Biochemist: The target is a DUF3859 domain-containing protein, with this sequence: MAKRSPVIDISSYGIYTTWDSRAKDLPKIQEFTTNVPAEVDVEFGLIINIKKAKGEKFTFCIDHPGILSKKGEPLEPFTGEEYINSNDFDFYLGDTVWEPVEDKLGKWTMTIELQGRVVAEKTFHLIGKNEQQFWKHRGF

The starting design is a 66-residue minibinder: QDEAELLEAARNRRLPVRLAWVKDPQGEWVRRRVYLFRHDGVLYVLVRFPGGWRVYPASEAEIEPQ

Here is the predicted structure of the unmutated complex.
């Protein structure tokens, strides 16, 4: 008896359109990159496609660079879960940069687990204004 | 109030923005940008989390003054 296995692909990753269209549609990819300018309202993440897993649940995690609580302590990673509604299912995992920008700088690792295994992982580097200006001026 | 109805009421609107402390889906207080809107006389906050958007009555958030 053949065993069905889900098929998971990262369709796009990087910088997306902003959330203004709180519509049913996923945000639209603007730039494939893992180097993200850490500016307010920048939307970044990944879109995955999951096939052959209708009715299953997956979990996700965003391991942020140490965003601070009220007490000034690092928050836990952001986590959640979602149900797969079709055998050809698209999901966006991402976030929008917000104030203060300083505790969003650095490494963001986004992971998705299905059936107890990591099935997608992407690491982004949120880069600050001074580092952005350096790269901008190196165009020779 | 039905969350889906509230999300639809906020859709495609230019809304004032504030910072606020809100409870995330795990019950942890986090500081996030919130978008303010009224629906049937009640003030709500619309909040973006990694897994999507959530809506709360503004009374459940600690909204910072501008």

How does it sit?

Structural biologist: Every structure and binding effect here is a model's prediction, presumably a reasonable guess, but not a measurement. The binder's strands present arginines to acidic target residues: Arg32 to Asp95, Arg48 to Glu43, and Arg33 to Asp41 and Glu99. From its loops, Pro50 rests on target Ile62 and Phe78, and Glu62 pairs with target Lys70.

Biochemist: What do R14D and R33P do to the binder?

Structural biologist: They are expected to help, making this candidate the baseline. Pro33 stays against target Trp98 but gives up both salt bridges, and position 14 has no steady contact either way. The contacts don't explain the gain.

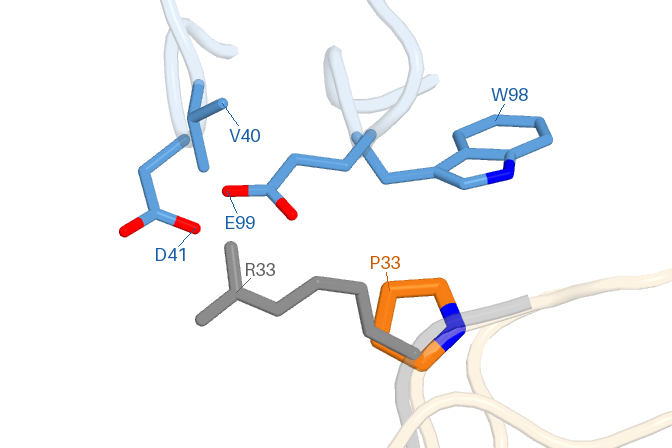
R33P beside target Asp41, Trp98 and Glu99, with the old side chain gray, the new one orange and target residues blue. Only one of the repeated predictions is pictured each time, with dashes for its possible hydrogen bonds; the description keeps to bonds found in a majority of the models.

Biochemist: What about R13E with R32Y?

Structural biologist: Predicted binding is greatly reduced. Tyr32 still lies against target Trp98 but cannot form a salt bridge with Asp95. Loop position 13 also loses its backbone hydrogen bond to target Arg22, so either substitution could be responsible.

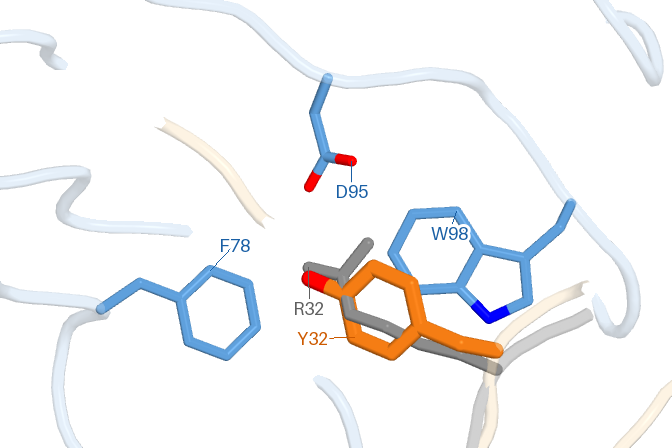
R32Y with target Phe78, Asp95 and Trp98.

Biochemist: And N12E with W53S?

Structural biologist: The prediction is essentially unchanged, so the baseline stays. Serine loses the tryptophan's packing against target Asp20 and Ser21. Perhaps in compensation, binder Glu8 pairs with target Lys24, and binder Tyr35 meets target Trp19.

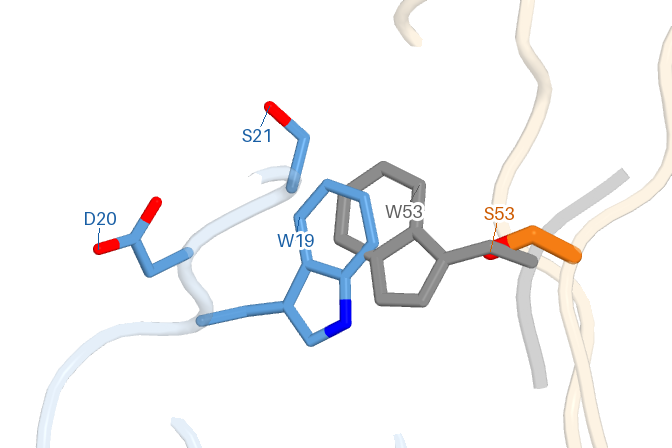
W53S with target Trp19, Asp20 and Ser21.

Biochemist: How does R31Q with P33R fare?

Structural biologist: It comes out behind in the prediction. Gln31 keeps the backbone hydrogen bond to target Trp98, and Arg33 recovers both salt bridges. Those pairs may not repay the cost of stripping water from their charges.

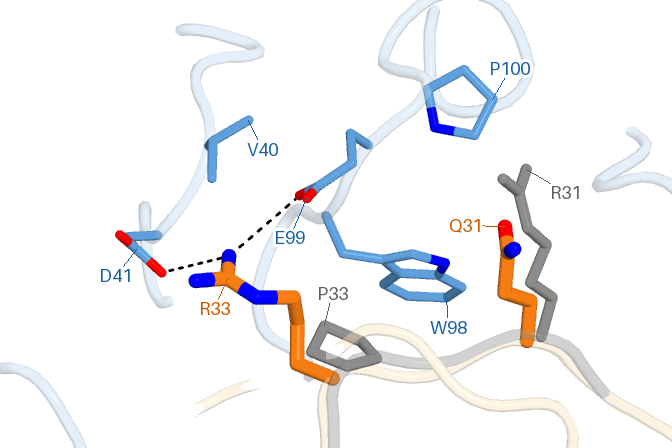
P33R and R31Q with target Asp41, Trp98 and Glu99.

Biochemist: R13L and R48F?

Structural biologist: The predicted effect is strongly negative. Leu13 preserves the backbone bond to target Arg22, which points suspicion at position 48. Phenylalanine there touches target Trp19 and Asp95, but cannot reproduce arginine's salt bridge to Glu43 or its hydrogen bonds to Thr96 and the Gly94 backbone.

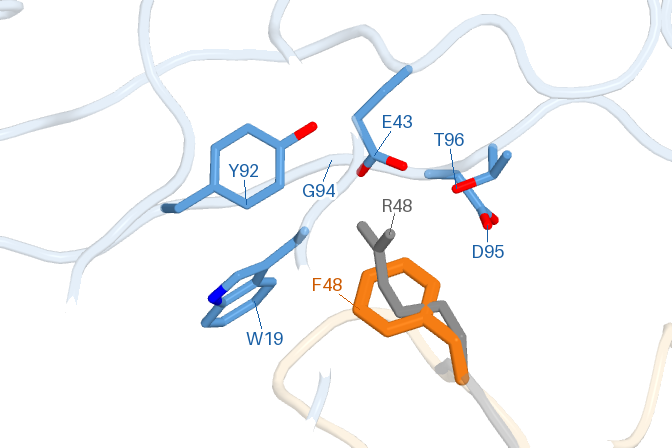
R48F with target Trp19, Glu43, Gly94, Asp95 and Thr96.

Biochemist: What happens with R13I and R32V?

Structural biologist: They are expected to hurt. Valine keeps contact with target Trp98 but leaves Asp95 without its arginine partner. Ile13 trades the backbone bond to target Arg22 for contact with Asp20.

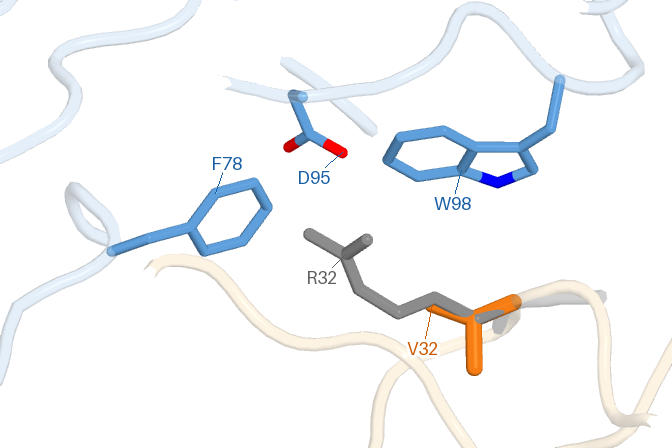
R32V with target Phe78, Asp95 and Trp98.

Biochemist: How about V17K, E28Q, R31L and W53Y together?

Structural biologist: Predicted binding is improved, and all four enter the baseline. Lys17 forms a salt bridge with target Asp41, where valine had no steady contact. Gln28, unlike the glutamate, settles against target Leu75 and hydrogen-bonds to the Glu76 backbone. Tyr53 retains the tryptophan's packing and adds a bond to the backbone of target Trp19, while Leu31 keeps its own backbone bond. No single substitution can take the credit.

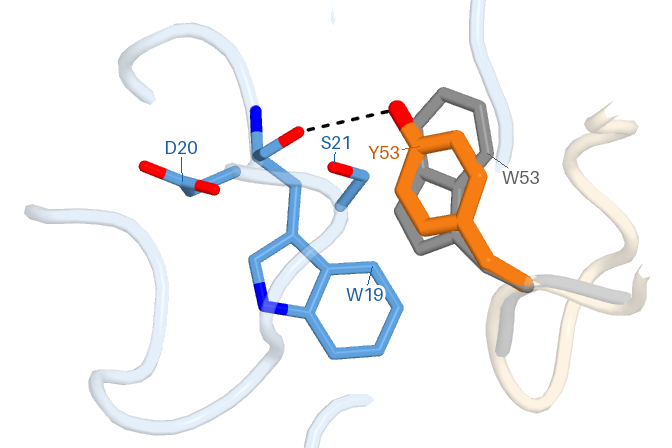
W53Y with target Trp19, Asp20 and Ser21.

Biochemist: From that baseline, R32Y and G51K?

Structural biologist: Expected affinity falls. Lys51 reaches from its loop to target Phe60, Glu82 and the Glu81 backbone, where glycine offered little. However, the salt bridge to target Asp95 goes, along with binder Pro50's contact with target Phe78 and binder Tyr53's hydrogen bond.

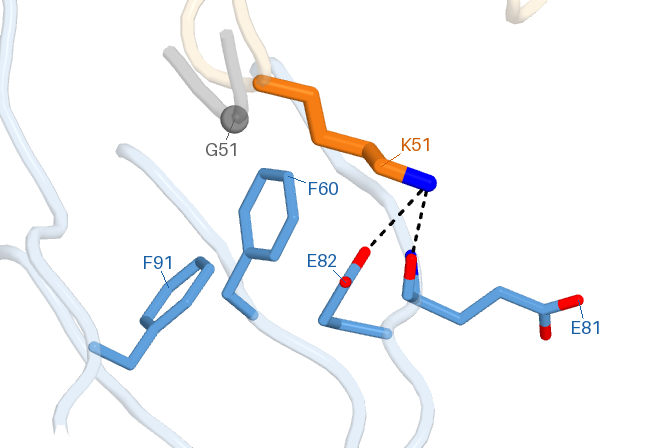
G51K with target Phe60, Glu81, Glu82 and Phe91.

Biochemist: And L46F with G52V?

Structural biologist: That candidate is about level in the prediction and isn't kept. Phe46 adds target Trp19 to leucine's contact with Ser21, while Val52 finds no lasting partner. Binder Arg48 loses its hydrogen bonds, possibly offset by new ones from binder residues 11 to 13.

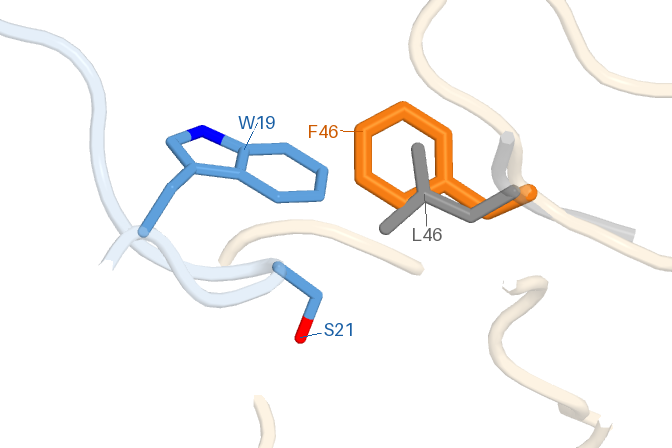
L46F with target Trp19 and Ser21.

Biochemist: What of R11W, K17M, Q26S and R32Y?

Structural biologist: Together they are expected to reduce affinity. Trp11 removes a positive charge near target Arg22 and Lys24, which looks sensible. But Met17 cannot pair with target Asp41, the shorter Ser26 loses the backbones of target Pro77 and Thr79, and Tyr32 offers target Asp95 only a hydrogen bond.

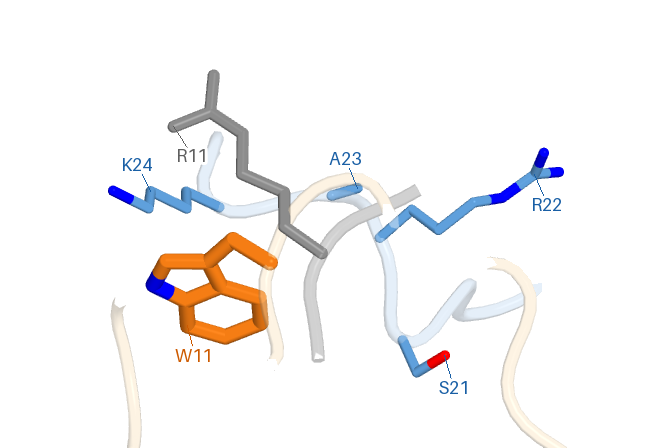
R11W with target Ser21, Arg22 and Lys24.

Biochemist: P33W with Y53L?

Structural biologist: The predicted effect is negative. Trp33 gains contact with target Val40, but Leu53 loses the tyrosine's hold on target Trp19, Asp20 and Ser21. Serine at 53 was tolerated in an earlier setting, so that loss may not be the whole explanation.

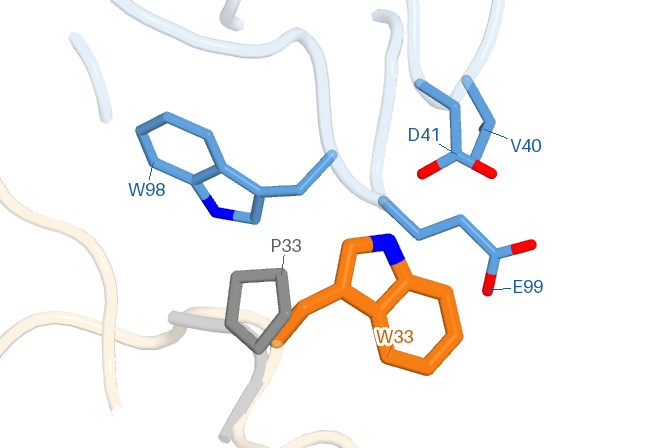
P33W with target Val40, Asp41, Trp98 and Glu99.

Biochemist: Where do V30F and Y53H land?

Structural biologist: Far behind in the prediction. Phe30 adds target Trp98 to valine's contacts with Leu75 and Phe78, but binder Trp21 and Gln26 lose contacts, perhaps displaced by its bulk. His53 only rests against target Trp19, without the tyrosine's hydrogen bond.

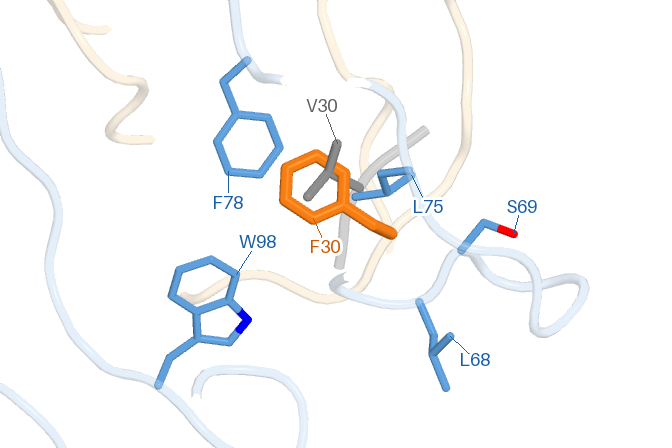
V30F with target Leu75, Phe78 and Trp98.

Biochemist: And L19D, Q28H, R32L and R48K?

Structural biologist: They are expected to hurt badly. Lys48 still reaches target Glu43 and Thr96 but misses the Gly94 backbone, plausibly because it lacks arginine's broad, forked tip. Leu32 gives up the salt bridge to target Asp95, and His28 the bond to target Glu76. Asp19 makes no steady contact, where leucine only grazed the target.

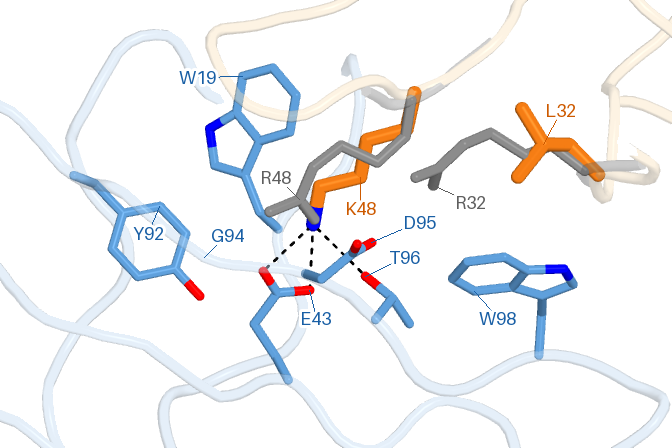
R48K and R32L with target Glu43, Gly94, Asp95, Thr96 and Trp98.

Biochemist: What do R32E and P50K do?

Structural biologist: Predicted binding drops sharply. Glu32 puts a negative charge beside target Asp95, and binder Leu31 loses its backbone bond to target Trp98. Lys50 forms its own salt bridge with that aspartate, apparently too little to compensate.

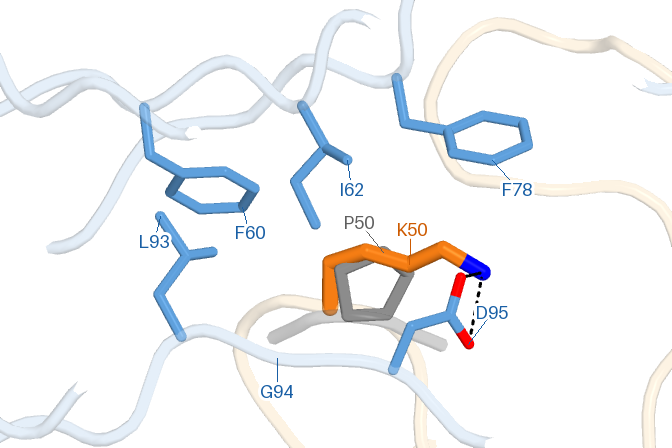
P50K with target Phe60, Ile62, Phe78 and Asp95.

Biochemist: How about R11H, Q26V, L46G and E62P?

Structural biologist: A large loss of affinity is predicted. Val26 loses glutamine's bonds to the target backbone, Gly46 has no side chain to lay against target Ser21, and Pro62 cannot pair with target Lys70. His11 contacts target Asp20 instead of Arg22 and Lys24. Their effects can't be separated.

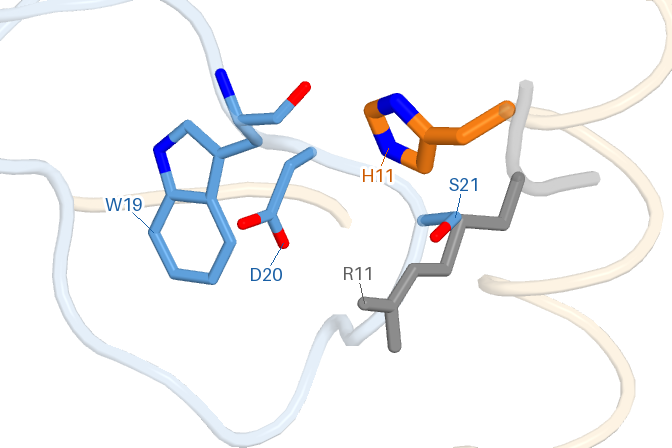
R11H with target Trp19, Asp20 and Ser21, the old binder laid onto the new pose.

Biochemist: And W29E with L31R?

Structural biologist: Predicted binding is about the same, and the baseline stands. Either residue at 29 merely brushes target Lys70 and Leu75. Position 31 bonds to target Trp98 through its backbone, which arginine supplies as well as leucine.

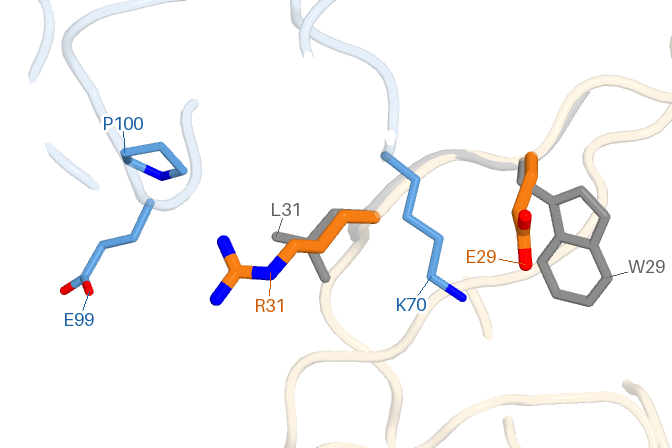
L31R and W29E with target Lys70, Glu99 and Pro100.

Biochemist: Which design is best overall?

Structural biologist: The candidate carrying R14D, V17K, E28Q, R31L, R33P and W53Y, which comes out far ahead of the start in the prediction, with a confidently modelled interface.

Its sequence is: QDEAELLEAARNRDLPKRLAWVKDPQGQWVLRPVYLFRHDGVLYVLVRFPGGYRVYPASEAEIEPQ

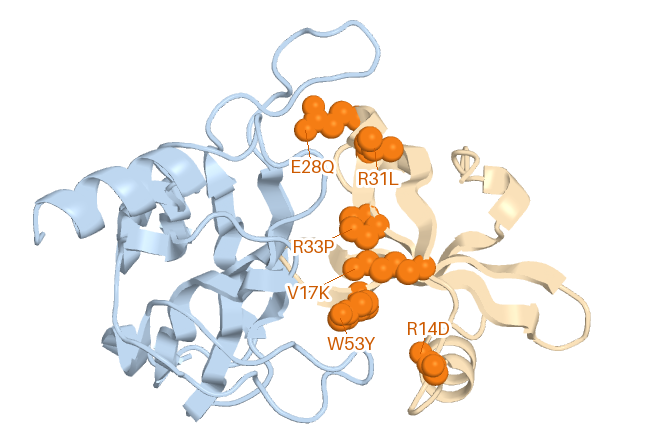
The final complex, with the target pale blue, the binder pale orange and side chains that differ from the start as orange spheres.

Biochemist: So what does this target want from a binder?

Structural biologist: The predictions favor arginines at binder positions 32 and 48, facing target Asp95 and Glu43. Every candidate replacing either fell behind, though always with other substitutions alongside. Around them, the favored design uses Lys17 and Glu62 for charge pairs, Gln26, Gln28 and Tyr53 for hydrogen bonds to the target backbone, and compact Val30, Pro33 and Pro50 against hydrophobic side chains.

They argue against an acid at 32, against trading those polar contacts for hydrophobic packing and, more tentatively, against bulk at 30 or 33. An extra salt bridge alone is no guarantee of better predicted binding.